Refining a nanobody against a bacterial single-stranded DNA-binding protein

A leucine sits on the surface of a short helix with a glutamate to either side, a greasy spot in acidic surroundings. It marks the centre of our site on the target, the single-stranded DNA-binding protein of an Elusimicrobiota bacterium. The structures and binding effects here all come from computation, not measurement.

Target sequence: MVVQSYDENKVVLSGRLVQDPVLKYTLSKTPVLRFTLAVNTFYKDKKETLYIPVVAYSELALEVSSLIKKGTRIRVEGRLVNRKIKFSNEEEHKLVEVVANKIEVFAK

Starting nanobody: QVQLVESGGGSVQAGGSLRLSCAASGSTFSINYMGWYRQAPGKQRELVAAINIDGYIDYADFVKGRFTISRDNAKNTVYLQMNSLKPEDTAVYYCKAIVRPPIITVNAAAYWGQGTQVTVSS

The predicted pose of the binder on its target:
Amino acid sequence: MVVQSYDENKVVLSGRLVQDPVLKYTLSKTPVLRFTLAVNTFYKDKKETLYIPVVAYSELALEVSSLIKKGTRIRVEGRLVNRKIKFSNEEEHKLVEVVANKIEVFAK
Amino acid sequence: QVQLVESGGGSVQAGGSLRLSCAASGSTFSINYMGWYRQAPGKQRELVAAINIDGYIDYADFVKGRFTISRDNAKNTVYLQMNSLKPEDTAVYYCKAIVRPPIITVNAAAYWGQGTQVTVSS
Repeated sequence: MVVQSYDENKVVLSGRLVQDPVLKYTLSKTPVLRFTLAVNTFYKDKKETLYIPVVAYSELALEVSSLIKKGTRIRVEGRLVNRKIKFSNEEEHKLVEVVANKIEVFAK
Repeated sequence: QVQLVESGGGSVQAGGSLRLSCAASGSTFSINYMGWYRQAPGKQRELVAAINIDGYIDYADFVKGRFTISRDNAKNTVYLQMNSLKPEDTAVYYCKAIVRPPIITVNAAAYWGQGTQVTVSS
């Protein structure tokens, strides 16, 4: 029996929300929670900030939506995905975002 | 500390209805999230329906419009109206609540009820 290996796509981040999260429904009535996380790290004495969009769906979205706001520190586990967006000039661009499967909210 | 008490379970014939309730006691907190889950013997616990403090709702696909979740903030109680019940709905139903802390430096806490049996006969 031959076992095939699969590609891995797992990300773990911690950081603070840049703005209040937005909770909406998809067209299929699934809750969707969106926000941007600012992740600060230091590399060779330089501060670097990653700004990364995060999306949570369904149960997870509802569980955390009222617990996080601008400035809230969280830890997110999830996977990276491409998302297409269309600008007003009709150009389509891809951006990378995290689809969260776990969110931990820190008190401070 | 918050305690959750489920009620409203029981036996009913297929096509019948039941209304589950989950009352939170021992707390001055608002319920930020309430979810109904079910677990049949030999199966994993699964989400049935959930509602947050702002009234956003999520239903599992198998609900197909048969169940309705609602809440009464004055009574700290959430309800699951279950209509058109099927034998496949037989399970122990649990409520889960996430309670907002009064002090933002304290993590939110999740609480589970002890469960209420729902049995649907053919």

Numbering runs sequentially along each chain and follows no antibody scheme. The leucine is the target's Leu62, flanked by Glu59 and Glu63. In the starting model the binder covers it with Tyr33 from CDR1 and Asn52 from CDR2, while Lys96 and Ile98 from CDR3 meet target Glu63. Beside the helix, binder Tyr56 lies along the target strand from Leu23 to Tyr25.

Round 1. Against the target, the variant with Tyr56Arg and Asp58Thr is predicted to perform far worse than the starting design. Binder Tyr56 had covered the strand and hydrogen-bonded to the backbone of target Leu23, while its CDR2 neighbour Asp58 rested on target Pro31 and Ser58. The variant has no reliable placement. Losing the flat ring may matter, but the two mutations cannot be separated.

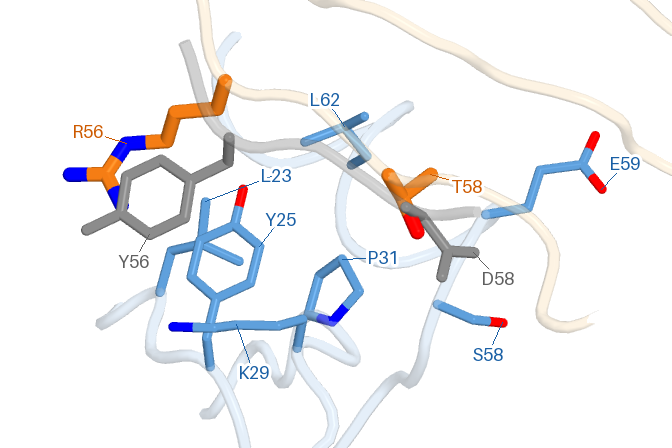
Tyr56Arg and Asp58Thr, with old side chains in gray, new ones in orange, and target residues including Leu23, Tyr25 and Pro31 in blue. Dashes in these pictures mark polar contacts in a single prediction; the description keeps to bonds found in a majority of the models.

Round 2. So, Asn32Ile with Tyr33Trp versus the running best: the variant is predicted to bind far more weakly. In CDR1, Asn32 had hydrogen-bonded to target Ser66 and touched Leu67, and Tyr33 lay over target Leu62 and Glu63. No convincing complex emerges. Isoleucine cannot make that side-chain hydrogen bond, and tryptophan may be too bulky against the helix.

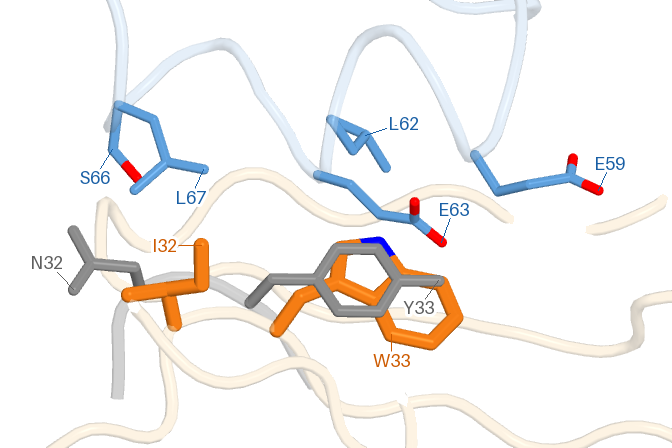
Asn32Ile and Tyr33Trp beside target Leu62, Glu63, Ser66 and Leu67.

Round 3. If Tyr33Phe is made, the binder is expected to bind better. The ring keeps target Leu62 and Glu63 and adds Glu59, which the binder's framework Leu47 now touches too. Only a hydroxyl has gone, so I infer that the ring settles more comfortably between the glutamates without it. This becomes the running best.

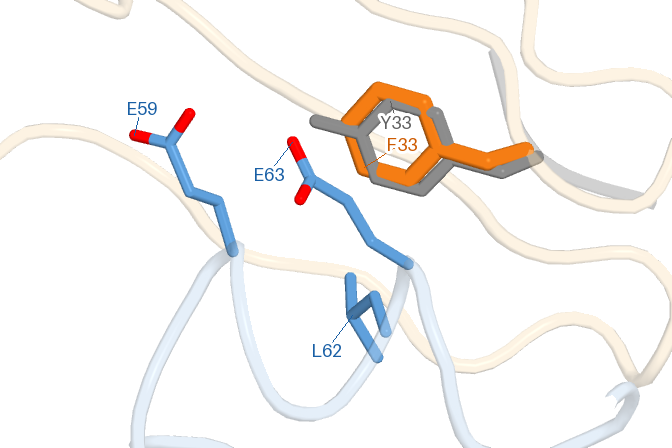
Tyr33Phe with target Glu59, Leu62 and Glu63.

Round 4. Consider Asn52His with Lys96Thr. Relative to the running best, predicted affinity is sharply lowered. Binder Asn52 had leaned on target Leu62 and hydrogen-bonded to Ser65, while binder Lys96 formed a salt bridge with target Glu63. The variant cannot be placed with confidence; either a ring crowding the helix or the missing positive charge could be responsible.

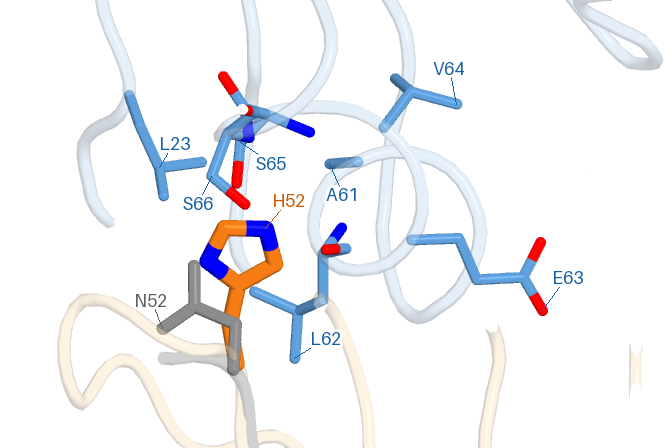
Asn52His, overlaid on the earlier pose, near target Leu62, Glu63 and Ser65.

Round 5. Given Asn52Phe and Asn107Val, we would expect greatly diminished binding. The model finds no dependable arrangement for this variant. Phenylalanine might seem a good partner for target Leu62, but it needs more room than asparagine and offers Ser65 no hydrogen bond. Asn107 in CDR3 had only grazed target Val105 to Ala107, so I suspect position 52 more.

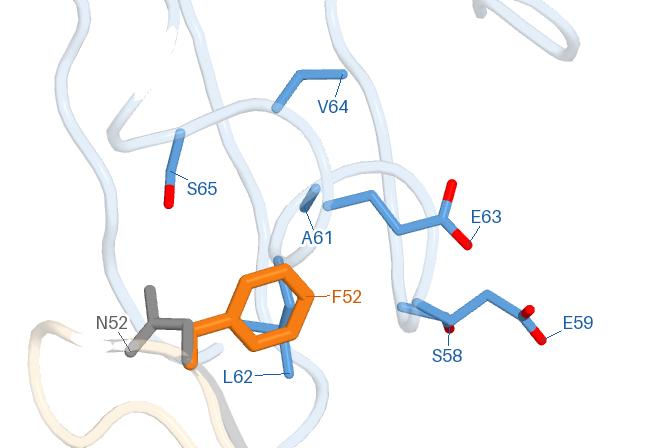
Asn52Phe, overlaid on the earlier pose, near target Leu62 and Ser65.

Round 6. Our model estimates that Asp58Val with Ile104Asp boosts binding. Binder Val58 gives up the aspartate's hydrogen bond to the target's Glu59 backbone, keeps Pro31 and Ser58, and reaches Leu62, which binder Tyr56 now also contacts. A nonpolar side chain plausibly suits this proline and leucine better than an acid does. In CDR3, Ile104 had only brushed target Ala107, whereas Asp104 forms a salt bridge with target Lys108. Both mutations are carried forward.

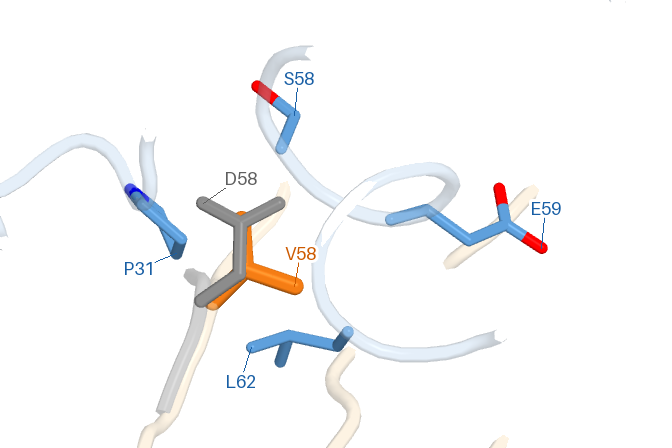
Asp58Val among target Pro31, Ser58, Glu59 and Leu62.

Round 7. Against the target, the Asp104Asn variant is predicted to perform about on par with the running best. The neutral amide loses the salt bridge to target Lys108 and merely skims Ala107. That bridge therefore seems to be worth little, which points indirectly to Val58 for the previous gain. Asp104 stays.

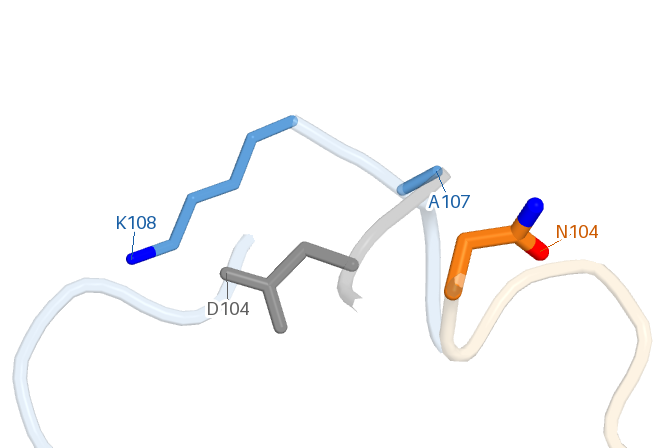
Asp104Asn beside target Ala107 and Lys108.

Round 8. So, Asn52Tyr with Val58Arg versus the running best: modelled binding is far weaker. Both original side chains are compact and touch target Leu62, and both replacements are much longer. Crowding around the leucine is a reasonable guess, though there is no trustworthy pose to check it against.

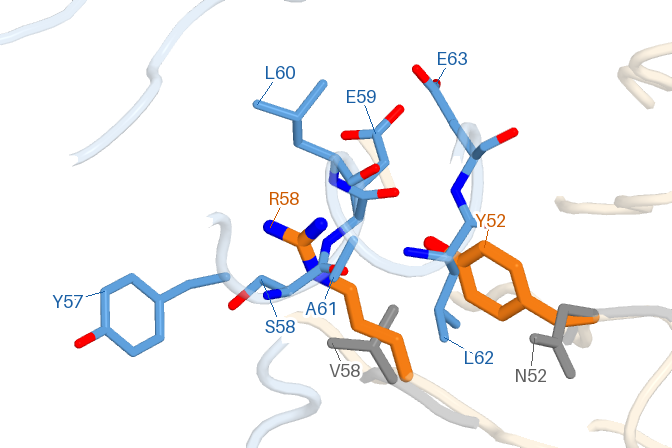
Asn52Tyr and Val58Arg, overlaid on the earlier pose, near target Ser58, Glu59 and Leu62.

Round 9. If Phe33His is made, the binder is expected to bind far worse. Histidine still meets target Leu62 and Glu63 but loses Glu59. Tyrosine lacked that contact too, so the size of the drop may also reflect how poorly a smaller, more polar ring covers the leucine.

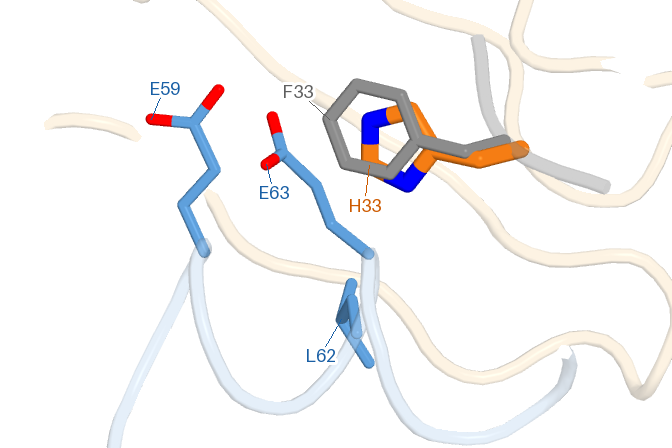
Phe33His against target Glu59, Leu62 and Glu63.

Round 10. Consider Lys96Arg. Computed affinity is neither appreciably raised nor lowered. Lysine pairs with target Glu63 alone, while arginine's broader charged group bridges both Glu59 and Glu63. Perhaps the added attraction is offset by the cost of stripping water from those charges. The running best keeps its lysine.

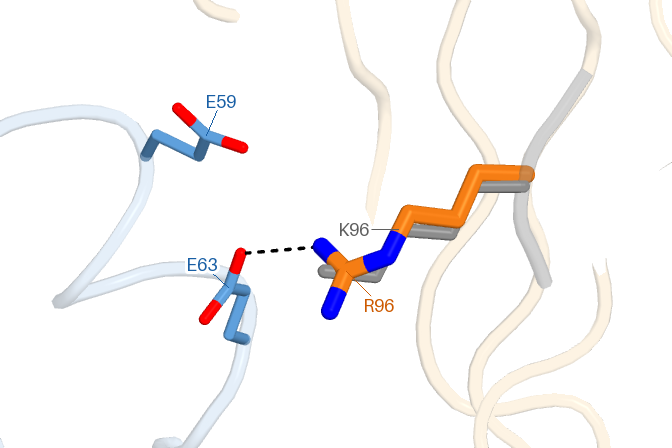
Lys96Arg with target Glu59 and Glu63.

Round 11. Given Asn52Asp, the model expects severely diminished binding. It can no longer settle on a bound position, although aspartate is almost the same shape as the asparagine that met target Leu62 and Ser65. Bulk is hardly the explanation here. More likely the site needs the amide's hydrogen-bond donor, or resists a negative charge beside an already acidic helix.

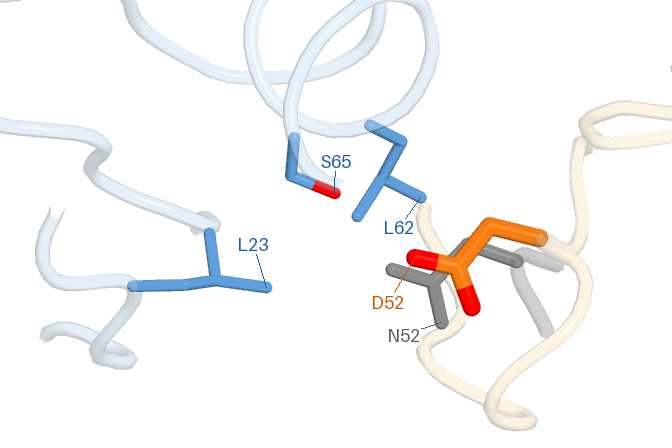
Asn52Asp near target Leu23, Leu62 and Ser65.

Round 12. Our model estimates that Phe33Met with Asn107Tyr greatly weakens binding. Like histidine, methionine retains target Leu62 and Glu63 but misses Glu59. Binder Asn107, which in the running best touches target Ala107 and hydrogen-bonds to its backbone, gives way to a tyrosine resting on target Val105. Binder Ile98 also leaves target Glu63, and a new salt bridge from binder Lys96 to target Glu59 evidently does not compensate.

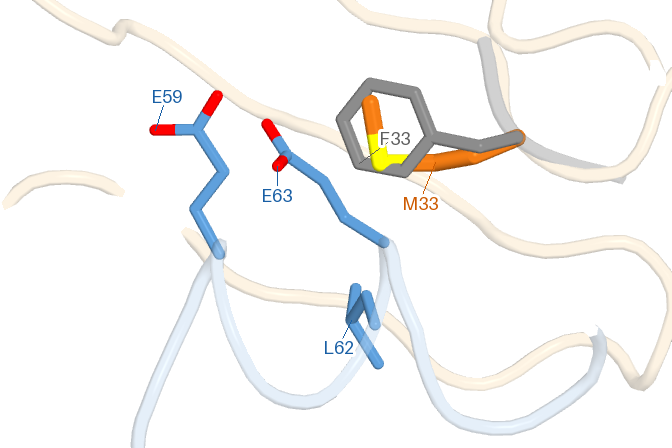
Phe33Met beside target Glu59, Leu62 and Glu63.

Round 13. Against the target, the variant with Asn52Gln and Asn107Phe is predicted to perform far worse than the running best. Its placement is uncertain. Glutamine keeps the amide, but its extra methylene may carry that group past target Ser65. Phenylalanine, meanwhile, has no side-chain donor for the backbone of target Ala107, so either mutation could contribute.

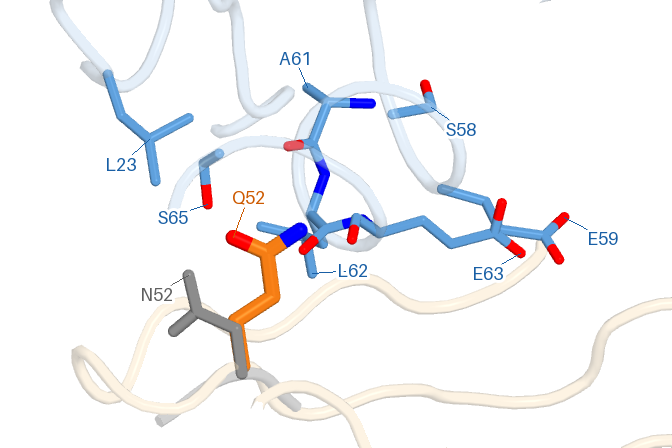
Asn52Gln, overlaid on the earlier pose, near target Leu23, Leu62 and Ser65.

Round 14. So, Tyr56Asp with Asn107Tyr versus the running best: the variant binds more weakly in the model. Binder Asp56 still touches target Leu23 and Leu62 but loses Lys24, Tyr25 and the hydrogen bond to Leu23, probably because it is too short to span the strand. Binder Tyr107 trades target Ala107 for a main-chain hydrogen bond with Val105. Elsewhere, framework Tyr37 lets go of target Glu59, and binder Val58 of target Ser58.

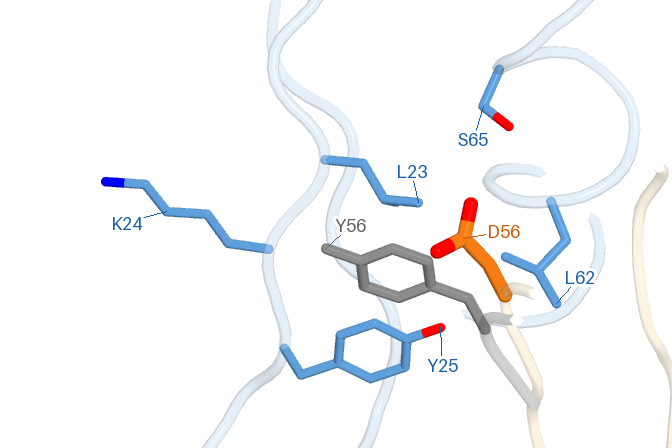
Tyr56Asp with target Leu23, Lys24, Tyr25 and Leu62.

Round 15. If Ala50Asn and Tyr56Ile are made, binding is predicted to be far worse. Ala50 in CDR2 had made only glancing contact with target Leu62, and a larger polar group may not fit there. Branched isoleucine also lacks the flat face that tyrosine presents to the strand. With no credible pose, both ideas remain conjecture.

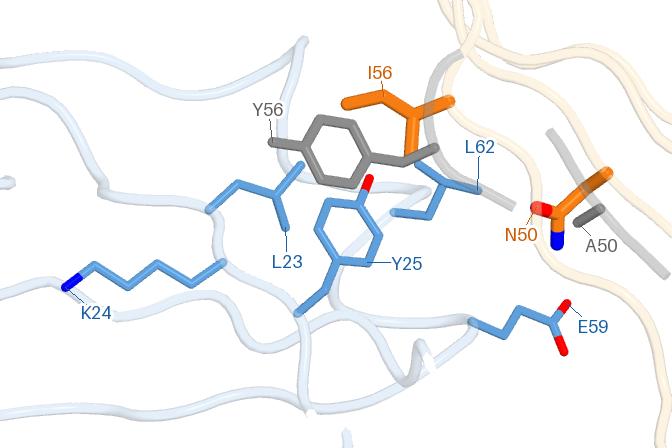
Ala50Asn and Tyr56Ile near target Leu23, Tyr25, Glu59 and Leu62.

Round 16. Consider Asn32His with Tyr56Trp. Relative to the running best, predicted affinity is raised. Binder His32 preserves the hydrogen bond to target Ser66 and the contact with Leu67, and now also lies against the serine. Binder Trp56 spans target Leu23 to Tyr25, though without the Leu23 hydrogen bond or the Leu62 contact, and framework Tyr37 releases target Glu59. Broader ring surfaces may outweigh these losses, but the credit belongs to the pair, and both are kept.

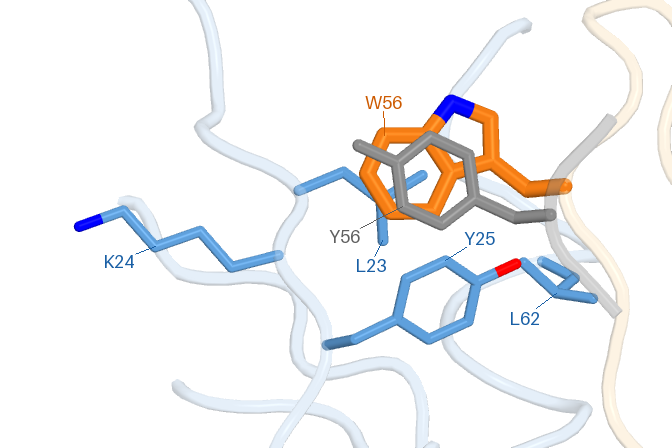
Tyr56Trp alongside target Leu23, Lys24, Tyr25 and Leu62.

Round 17. Given Asp54His and Trp56Leu, we would expect much poorer binding. Binder position 54 scarcely reaches target Ser66 with either side chain. Leucine, however, holds only Tyr25 of the target strand, and the backbone of binder Ile57 loses its hydrogen bond to that tyrosine. Reduced coverage of the strand looks the likelier cause.

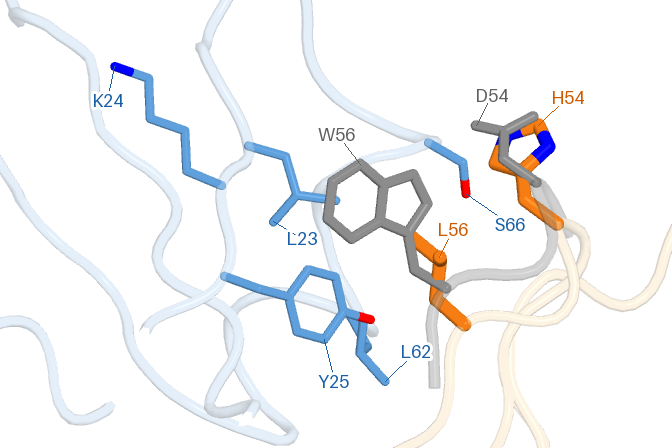
Asp54His and Trp56Leu with target Leu23, Lys24, Tyr25 and Ser66.

Round 18. Our model estimates that Ile53Tyr with Arg100Glu strongly diminishes binding. Ile53 in CDR2 had lightly touched target Ser66, and Arg100 in CDR3 lay against target Leu67; neither replacement keeps a lasting contact. Binder Asn107 also loses its hydrogen bond to target Ala107, suggesting that CDR3 shifts, perhaps because of the charge reversal.

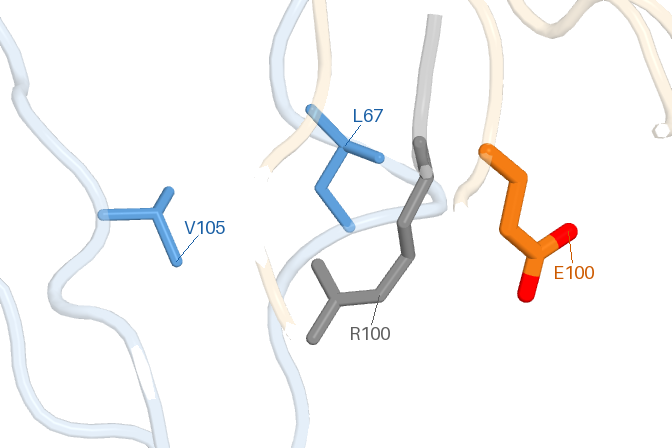
Arg100Glu near target Leu67 and Val105.

The best design overall is the one from round 16, carrying Asn32His, Tyr33Phe, Tyr56Trp, Asp58Val and Ile104Asp. It is predicted to bind far better than the start, and its interface is modelled with confidence.

Final nanobody: QVQLVESGGGSVQAGGSLRLSCAASGSTFSIHFMGWYRQAPGKQRELVAAINIDGWIVYADFVKGRFTISRDNAKNTVYLQMNSLKPEDTAVYYCKAIVRPPIDTVNAAAYWGQGTQVTVSS

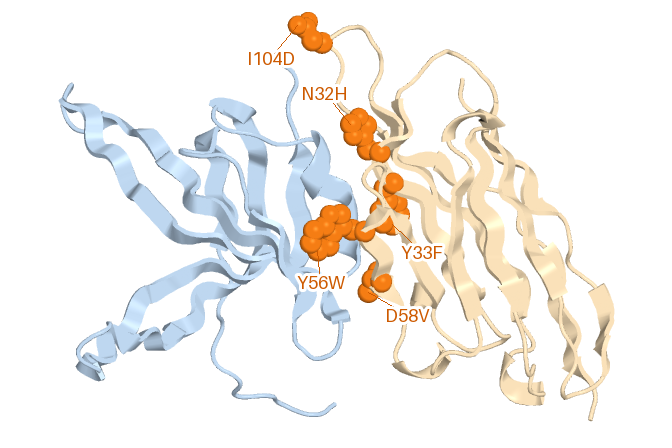
The whole final complex, with the target in pale blue, the binder in pale orange and the mutated side chains as orange spheres.

The predictions favor a binder that surrounds target Leu62 with well-fitted, uncharged side chains: phenylalanine at 33, asparagine at 52 to reach target Ser65, and probably a small hydrophobic residue such as valine at 58. They also favor a broad aromatic at binder position 56 along the target strand, next to the backbone hydrogen bond from binder Ile57. Toward target Ser66 and Leu67, the preferred design has a hydrogen-bonding histidine at 32 and retains Arg100. Either lysine or arginine at binder position 96 serves target Glu63, while the charge at 104 appears optional.

The clearest changes to avoid, each tested alone, are an acid at binder position 52 and histidine at 33. Paired mutations also argue, less directly, against larger residues at 52, non-aromatic ones at 56, and tryptophan or methionine at 33. Extra salt bridges bring little predicted benefit here, and close fit over the leucine and the neighbouring strand seems to count for more.